# Designing an antibody Fv against a TFIIS N-terminal domain protein

The target is a TFIIS N-terminal domain-containing protein from Oryzeae, possibly one domain of it: MVFQVPHQHWKRFLRAFTSVNEAIEAANPAISRAEFRNTSLKILEMLINENDAARAQELCVVLDDIMIQSLRTLEMVTVKPEMLASTDLVQDVGDLGKHESERVRGLATGIVRGWKASVKAELVKAAAAMEKLS

The starting antibody Fv: VH: QVQLQHSGGGLEQPGGSLRISCAASGFDDDDYDESWVRQAPGKGLQWVSTISSYLGITHYADSVRGRFTVSRDTSKNMVYLQMNSLRVEDTALYYCVKGDGVFDFWGQGTLVTVSS VL: DIQMTQSPATLSVSPGETVTLSCRASQSVGFGYAWYRHKAGQAPMILVSGANPQHSGAPARFSGSGYGTEFTLTITSLQSEDFAVYYCLQNYKRRGTFGQGTKVEVK

The two are predicted to dock like this:
């Protein structure tokens, strides 16, 4: 039996939205994500109930644009290593590397690469500090 | 068309090791997460582990963390579950599963029995 | 971990009837849920999911509904192969959990 999986990649966007929204709010509590949460939910509900392929694609483009804006906001806030270690944020953003939009893929991949470099730099800094204790 | 073929099950002693495998065919791409789900005799379904499609990030149920390792060989379309330090309660029918967000495609399962 | 509670535990019905099975999550899982039919001697089969409430790979008599914490599976015009155990699943945060199962049996 062959299962048809149109729109399956959209489910991963919603997990990424949750993780991105929570990370933004944790990094800067002054930034509210309530409107972005409400908007993406309404669009997803419309998409799930949509039978017309052209209209479904239009809703997908809107979700892509909301994700792009959210990723740009995520780039601008400081995400602490403990957030990366204690949540699914790295995986949820990293999974966007499979997104069909190059803009989404490029932003997501760049963010994960930046986090890896930042954690690596902190480890090098910690190792140097430990050697000074001798 | 799409198929998940199991191999590698059998009988092992407590404390022993076993590797079970799953071969995928008929899938157009490798963009699915790959998971193991088990069912012990007389029990319901229990998720065991997942390896993510893009970054290969692994997740484990608490009952198997530190003892089981999930891995993938994309060149062979194979998924493996290395089971170490086996316990009697690991006795189950083990299913390999592919999916995107949920568990879409299931193999027929392979039986792992752990007893003295 | 998120608990999935199914009801009823057992359902006795006749072929041709329409039934509704229920599942409740202990916290919101959004659309990250699915329903499976598990017949003895066979692998579980996906019937519906939150993102695909009328899944094209499953018979049209199966439909799903729900969001967040409460979900239903509706089976119209039960067939002989539908007397089986049904499981709901959440996999919202990649730590999947199944409900305990609902056994649908012939009256």

The site is mostly helical and includes basic Lys11, Arg12 and Arg15, hydrophobic Leu14, Leu41 and Ile48, and a polar stretch with Asp88, Gln91, Asp92, Asp95 and Lys98. All structures and binding outcomes here are predicted by a model, not measured.

Binder residues are labelled heavy or light and numbered sequentially along each chain; unlabelled residues are the target's. Each design is made from the best one so far, the template, and compared with it.

## 1. Light Arg94 to Ser

In CDR-L3, light Arg94 forms salt bridges with Asp92 and Asp95 and lies against Gln91 and the like-charged Arg15. With serine, predicted binding is far weaker. The model cannot place this binder reliably, probably because serine lacks the reach and charge to hold the aspartates.

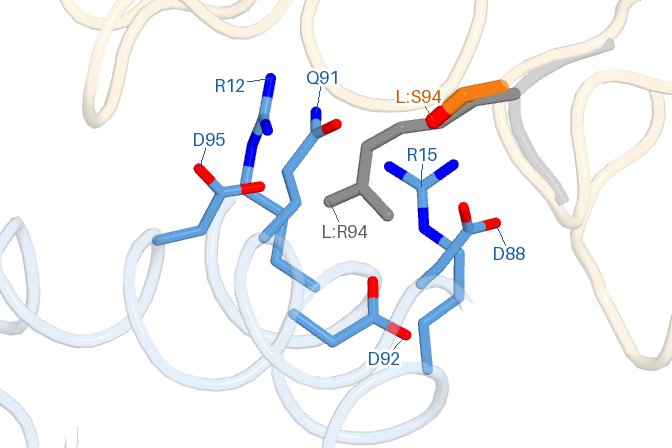
Light Arg94 (gray) to Ser (orange), overlaid on the template's pose, with target residues including Arg15, Asp92 and Asp95 in blue. Each close-up shows one of several predicted models, with close polar atoms joined by dashes; the text counts only contacts that most of the models share.

## 2. Light Pro53 to Arg

Light Pro53 in CDR-L2 rests against Ile48. The edit is predicted to be neutral, and the template stays. Arginine meets Ile48 too, so its aliphatic stem may simply stand in for the ring.

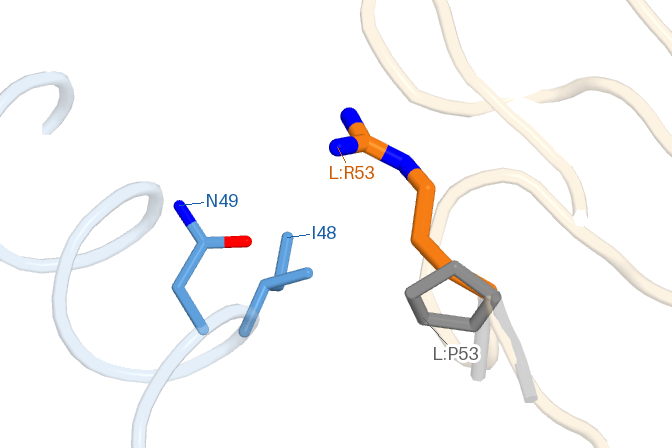
Light Pro53 to Arg, with target Ile48 and Asn49.

## 3. Light Gly50 to Ser

Light Gly50, also in CDR-L2, only grazes Ile48. Predicted affinity is about the same, so glycine remains. Serine brushes Trp10 and Ile48, and the pose shifts, with heavy His59 moving its hydrogen bond from Gln91 to Asp88. Gains and losses appear to cancel.

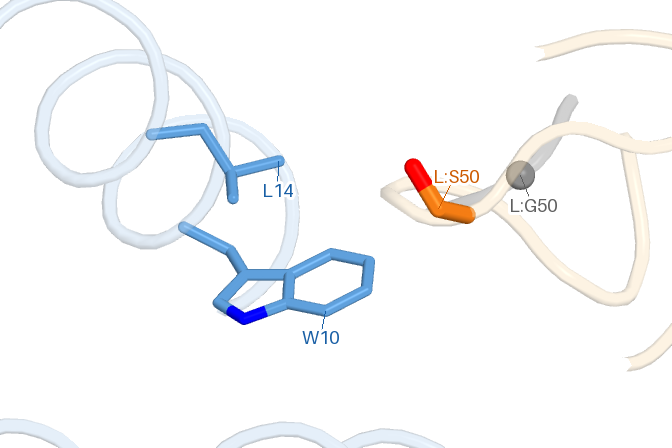
Light Gly50 to Ser, with target Trp10 and Leu14.

## 4. Heavy Ser52 to Thr and heavy Val102 to Glu

Heavy Ser52 in CDR-H2 hardly reaches Gln91, and heavy Val102 in CDR-H3 has no stable contact. This design is expected to be a stronger binder and becomes the template.

Threonine presses against Gln91 and hydrogen-bonds to it, while glutamate forms a salt bridge with Lys11. Heavy Ser53 also gains hydrogen bonds to Gln91 as heavy His59 loses its own. Both edits plausibly help, but their contributions cannot be separated.

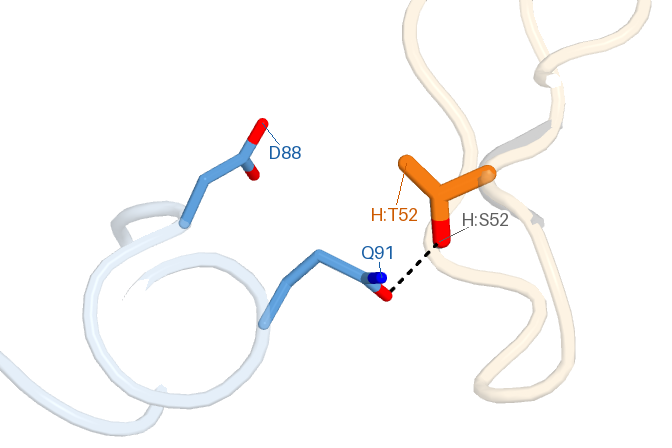
Heavy Ser52 to Thr near target Asp88 and Gln91, with the old binder overlaid on the new pose.

## 5. Heavy Tyr54 to Val

Heavy Tyr54 in CDR-H2 skims Gln91, Gly94, Asp95 and Lys98. Valine is disfavored by the calculation. It keeps these faint contacts except for Gly94, a difference that does little to explain the result.

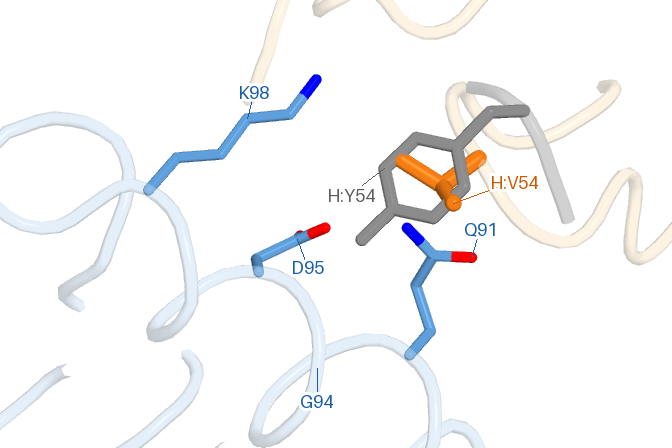
Heavy Tyr54 to Val, with target Gln91, Gly94, Asp95 and Lys98.

## 6. Heavy Leu55 to Gly and light Asn91 to Asp

Heavy Leu55 in CDR-H2 covers Val90 and Gln91, while the backbone of light Asn91 in CDR-L3 hydrogen-bonds to Arg15. Predicted affinity is lower, and neither edit is kept.

Aspartate gains a salt bridge with Arg15, but glycine retains only a glancing contact with Gln91. Lost packing and a looser loop may be responsible, although this design alone cannot assign the blame.

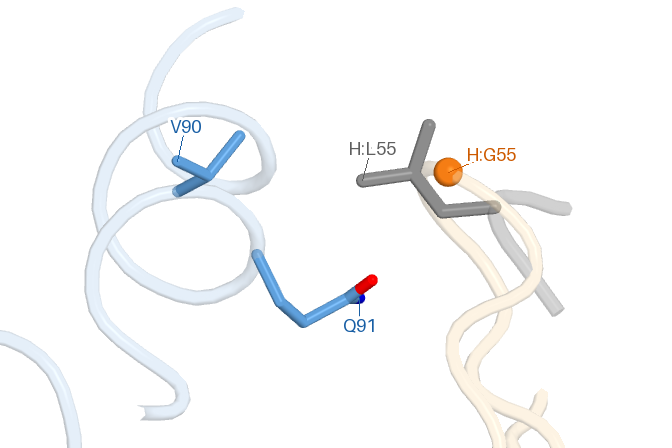
Heavy Leu55 to Gly, with target Val90 and Gln91.

## 7. Light Ala51 to Trp

Light Ala51 in CDR-L2 sits against Lys11. The edit is predicted to be deleterious. Tryptophan contacts His7, Gln8, Lys11, Leu14 and Ile48, yet heavy Ser53 loses its hydrogen bonds to Gln91 and heavy Leu55 leaves Val90. Bulk here seems to disturb the fit of the other chain.

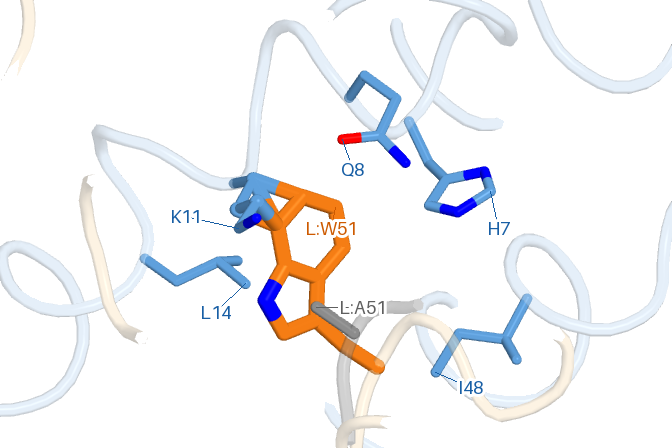
Light Ala51 to Trp, with target His7, Gln8, Lys11, Leu14 and Ile48.

## 8. Heavy Ser53 to Leu

Heavy Ser53 in CDR-H2 hydrogen-bonds to Gln91 through both side chain and backbone. Predicted binding is weaker with leucine. Larger and lacking a hydroxyl, it merely brushes Gln91 and Lys98, so the lost bonds are the likely cost.

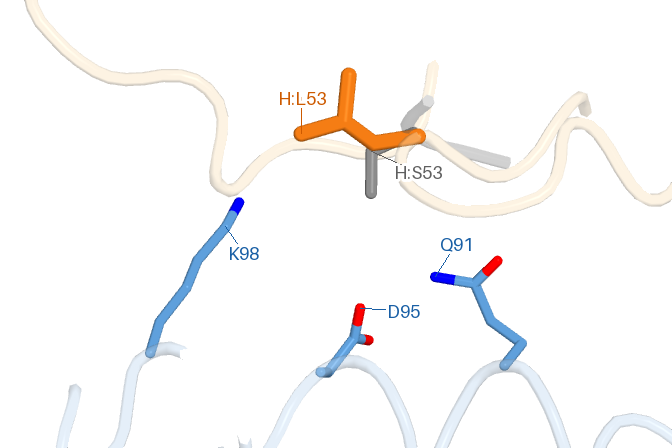
Heavy Ser53 to Leu, with target Gln91, Asp95 and Lys98.

## 9. Heavy Ser53 to Lys

The same serine, bonded to Gln91, now becomes lysine. This design is expected to be a much weaker binder. Lysine pairs with Asp95 but brings positive charge close to Arg15 and Lys98, and heavy Asp31 loses its salt bridge to Arg12. Repulsion probably compounds the loss of serine's bonds.

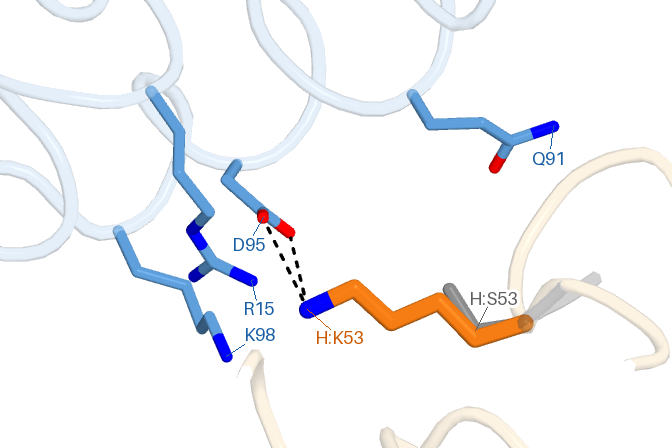
Heavy Ser53 to Lys near target Arg15, Gln91, Asp95 and Lys98, with the old binder overlaid on the new pose.

## 10. Heavy Gly101 to Asn

Heavy Gly101 in CDR-H3 makes only marginal contact with Arg15. Asparagine is favored by the calculation and enters the template. It hydrogen-bonds to Arg15 and the backbone of Lys11, while neighbouring heavy Asp100 gains a salt bridge to Lys11 and a backbone bond to Arg15. The amide seems to settle the loop onto this basic patch.

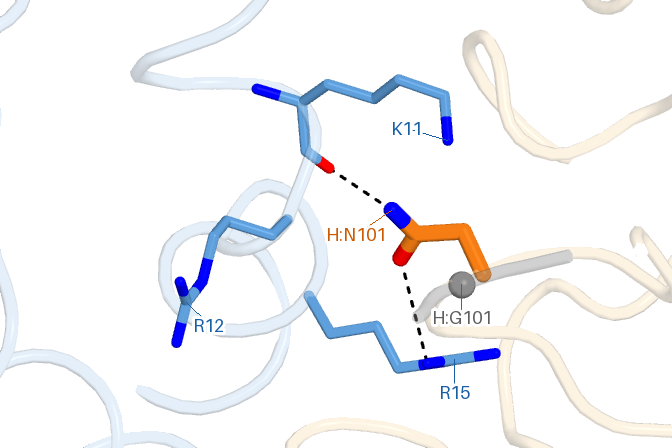
Heavy Gly101 to Asn, with target Lys11, Arg12 and Arg15.

## 11. Light Asn91 to Asp

Light Asn91, whose backbone bonds to Arg15, is now edited alone. Predicted binding is essentially unchanged, and asparagine stays. Aspartate adds a salt bridge to Arg15, perhaps offset by heavy Asp100 and heavy Asn101 losing their backbone bonds to that residue. This points to the removal of heavy Leu55 as the cost in design 6, though the templates differ.

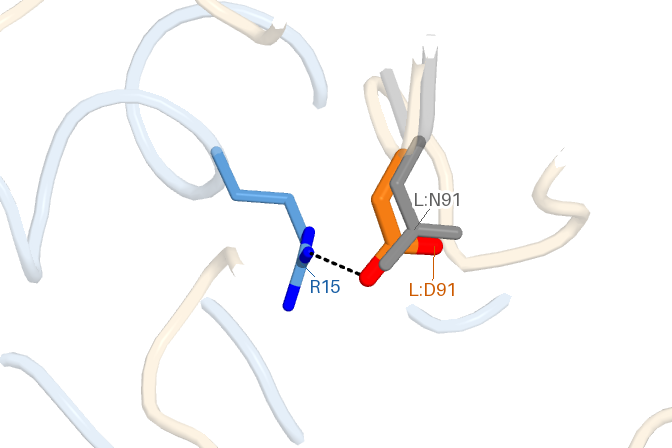
Light Asn91 to Asp, with target Arg15.

## 12. Light Arg94 to Gly

In the current template, light Arg94 pairs with Asp88 and Asp92 and still lies against Arg15. Predicted affinity is far lower with glycine. As with serine, no reliable pose emerges, suggesting that arginine's salt bridges anchor the interface despite the like charge nearby.

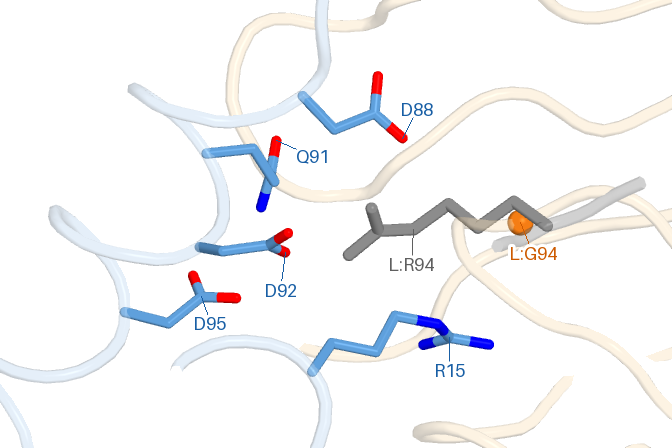
Light Arg94 to Gly, overlaid on the template's pose, with target Arg15, Asp88 and Asp92.

## 13. Heavy Thr52 to His and light Asn52 to Glu

Heavy Thr52 hydrogen-bonds to Gln91, while light Asn52 in CDR-L2 grazes Gln4, His7, Gln8 and Lys11. Together the edits are predicted to be neutral, and neither is carried forward.

Histidine hydrogen-bonds to Asp95, and glutamate bonds to Gln8 and pairs with Lys11. However, the pose shifts and heavy Asp31 loses its salt bridges to Arg12 and Lys98, which may cancel the gains.

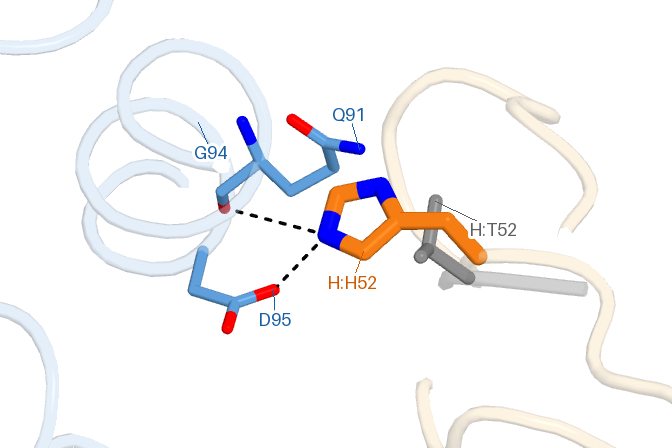
Heavy Thr52 to His near target Gln91, Gly94 and Asp95, with the old binder overlaid on the new pose.

## 14. Light Gly32 to Ile

Light Gly32 in CDR-L1 has no lasting contact with the target. The edit is predicted to be beneficial and is kept. Isoleucine nestles against Leu14 and Arg15, probably burying nonpolar surface that glycine leaves uncovered, although heavy Asp100 no longer rests on Arg12.

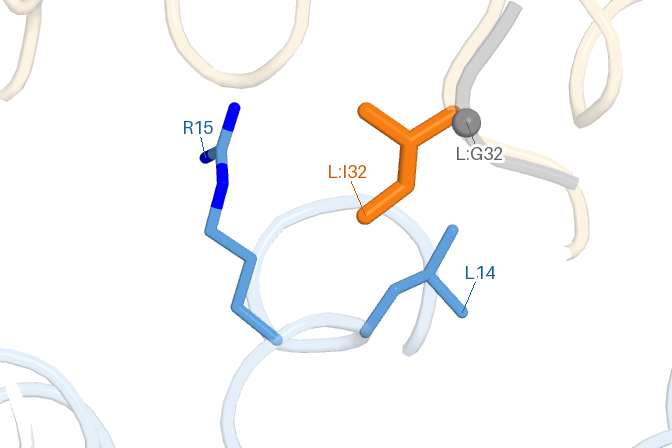
Light Gly32 to Ile, with target Leu14 and Arg15.

## What this target wants from a binder

Design 14 is the best overall, with far stronger predicted binding than the start. It carries heavy Ser52 to Thr, heavy Gly101 to Asn, heavy Val102 to Glu and light Gly32 to Ile.

Its sequence: VH: QVQLQHSGGGLEQPGGSLRISCAASGFDDDDYDESWVRQAPGKGLQWVSTITSYLGITHYADSVRGRFTVSRDTSKNMVYLQMNSLRVEDTALYYCVKGDNEFDFWGQGTLVTVSS VL: DIQMTQSPATLSVSPGETVTLSCRASQSVGFIYAWYRHKAGQAPMILVSGANPQHSGAPARFSGSGYGTEFTLTITSLQSEDFAVYYCLQNYKRRGTFGQGTKVEVK

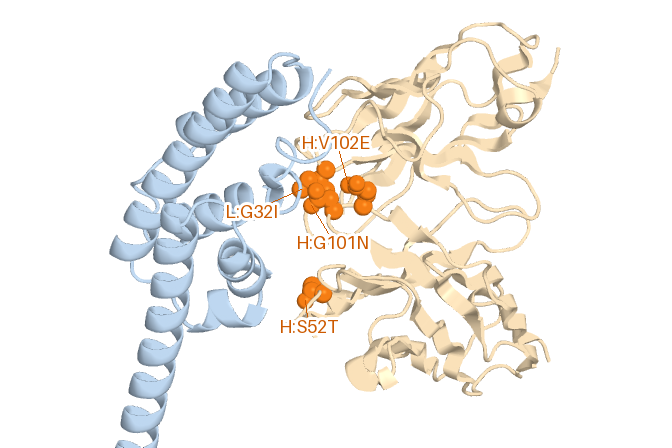
The final complex, with the target pale blue, the binder pale orange and side chains that differ from the start as orange spheres.

The predictions favor a long positive side chain, light Arg94, facing Asp88 and Asp92. Against Lys11 and Arg15 they favor acids and an amide, supplied by heavy Asp100, heavy Asn101 and heavy Glu102, while heavy Asp31 pairs with Arg12 and Lys98. Around Gln91 they favor the small hydroxyl side chains of heavy Thr52 and heavy Ser53, next to the larger heavy Tyr54 and heavy Leu55. Hydrophobic light Phe31 covers Leu41, Leu44 and Ile48, and light Ile32 extends that cover to Leu14.

The calculation disfavors shortening light Arg94, heavy Tyr54 and probably heavy Leu55, replacing light Ala51 with a bulky ring, and enlarging heavy Ser53, especially with a positive charge. A new salt bridge brings no predicted gain in these designs when established bonds to the basic patch are lost in exchange.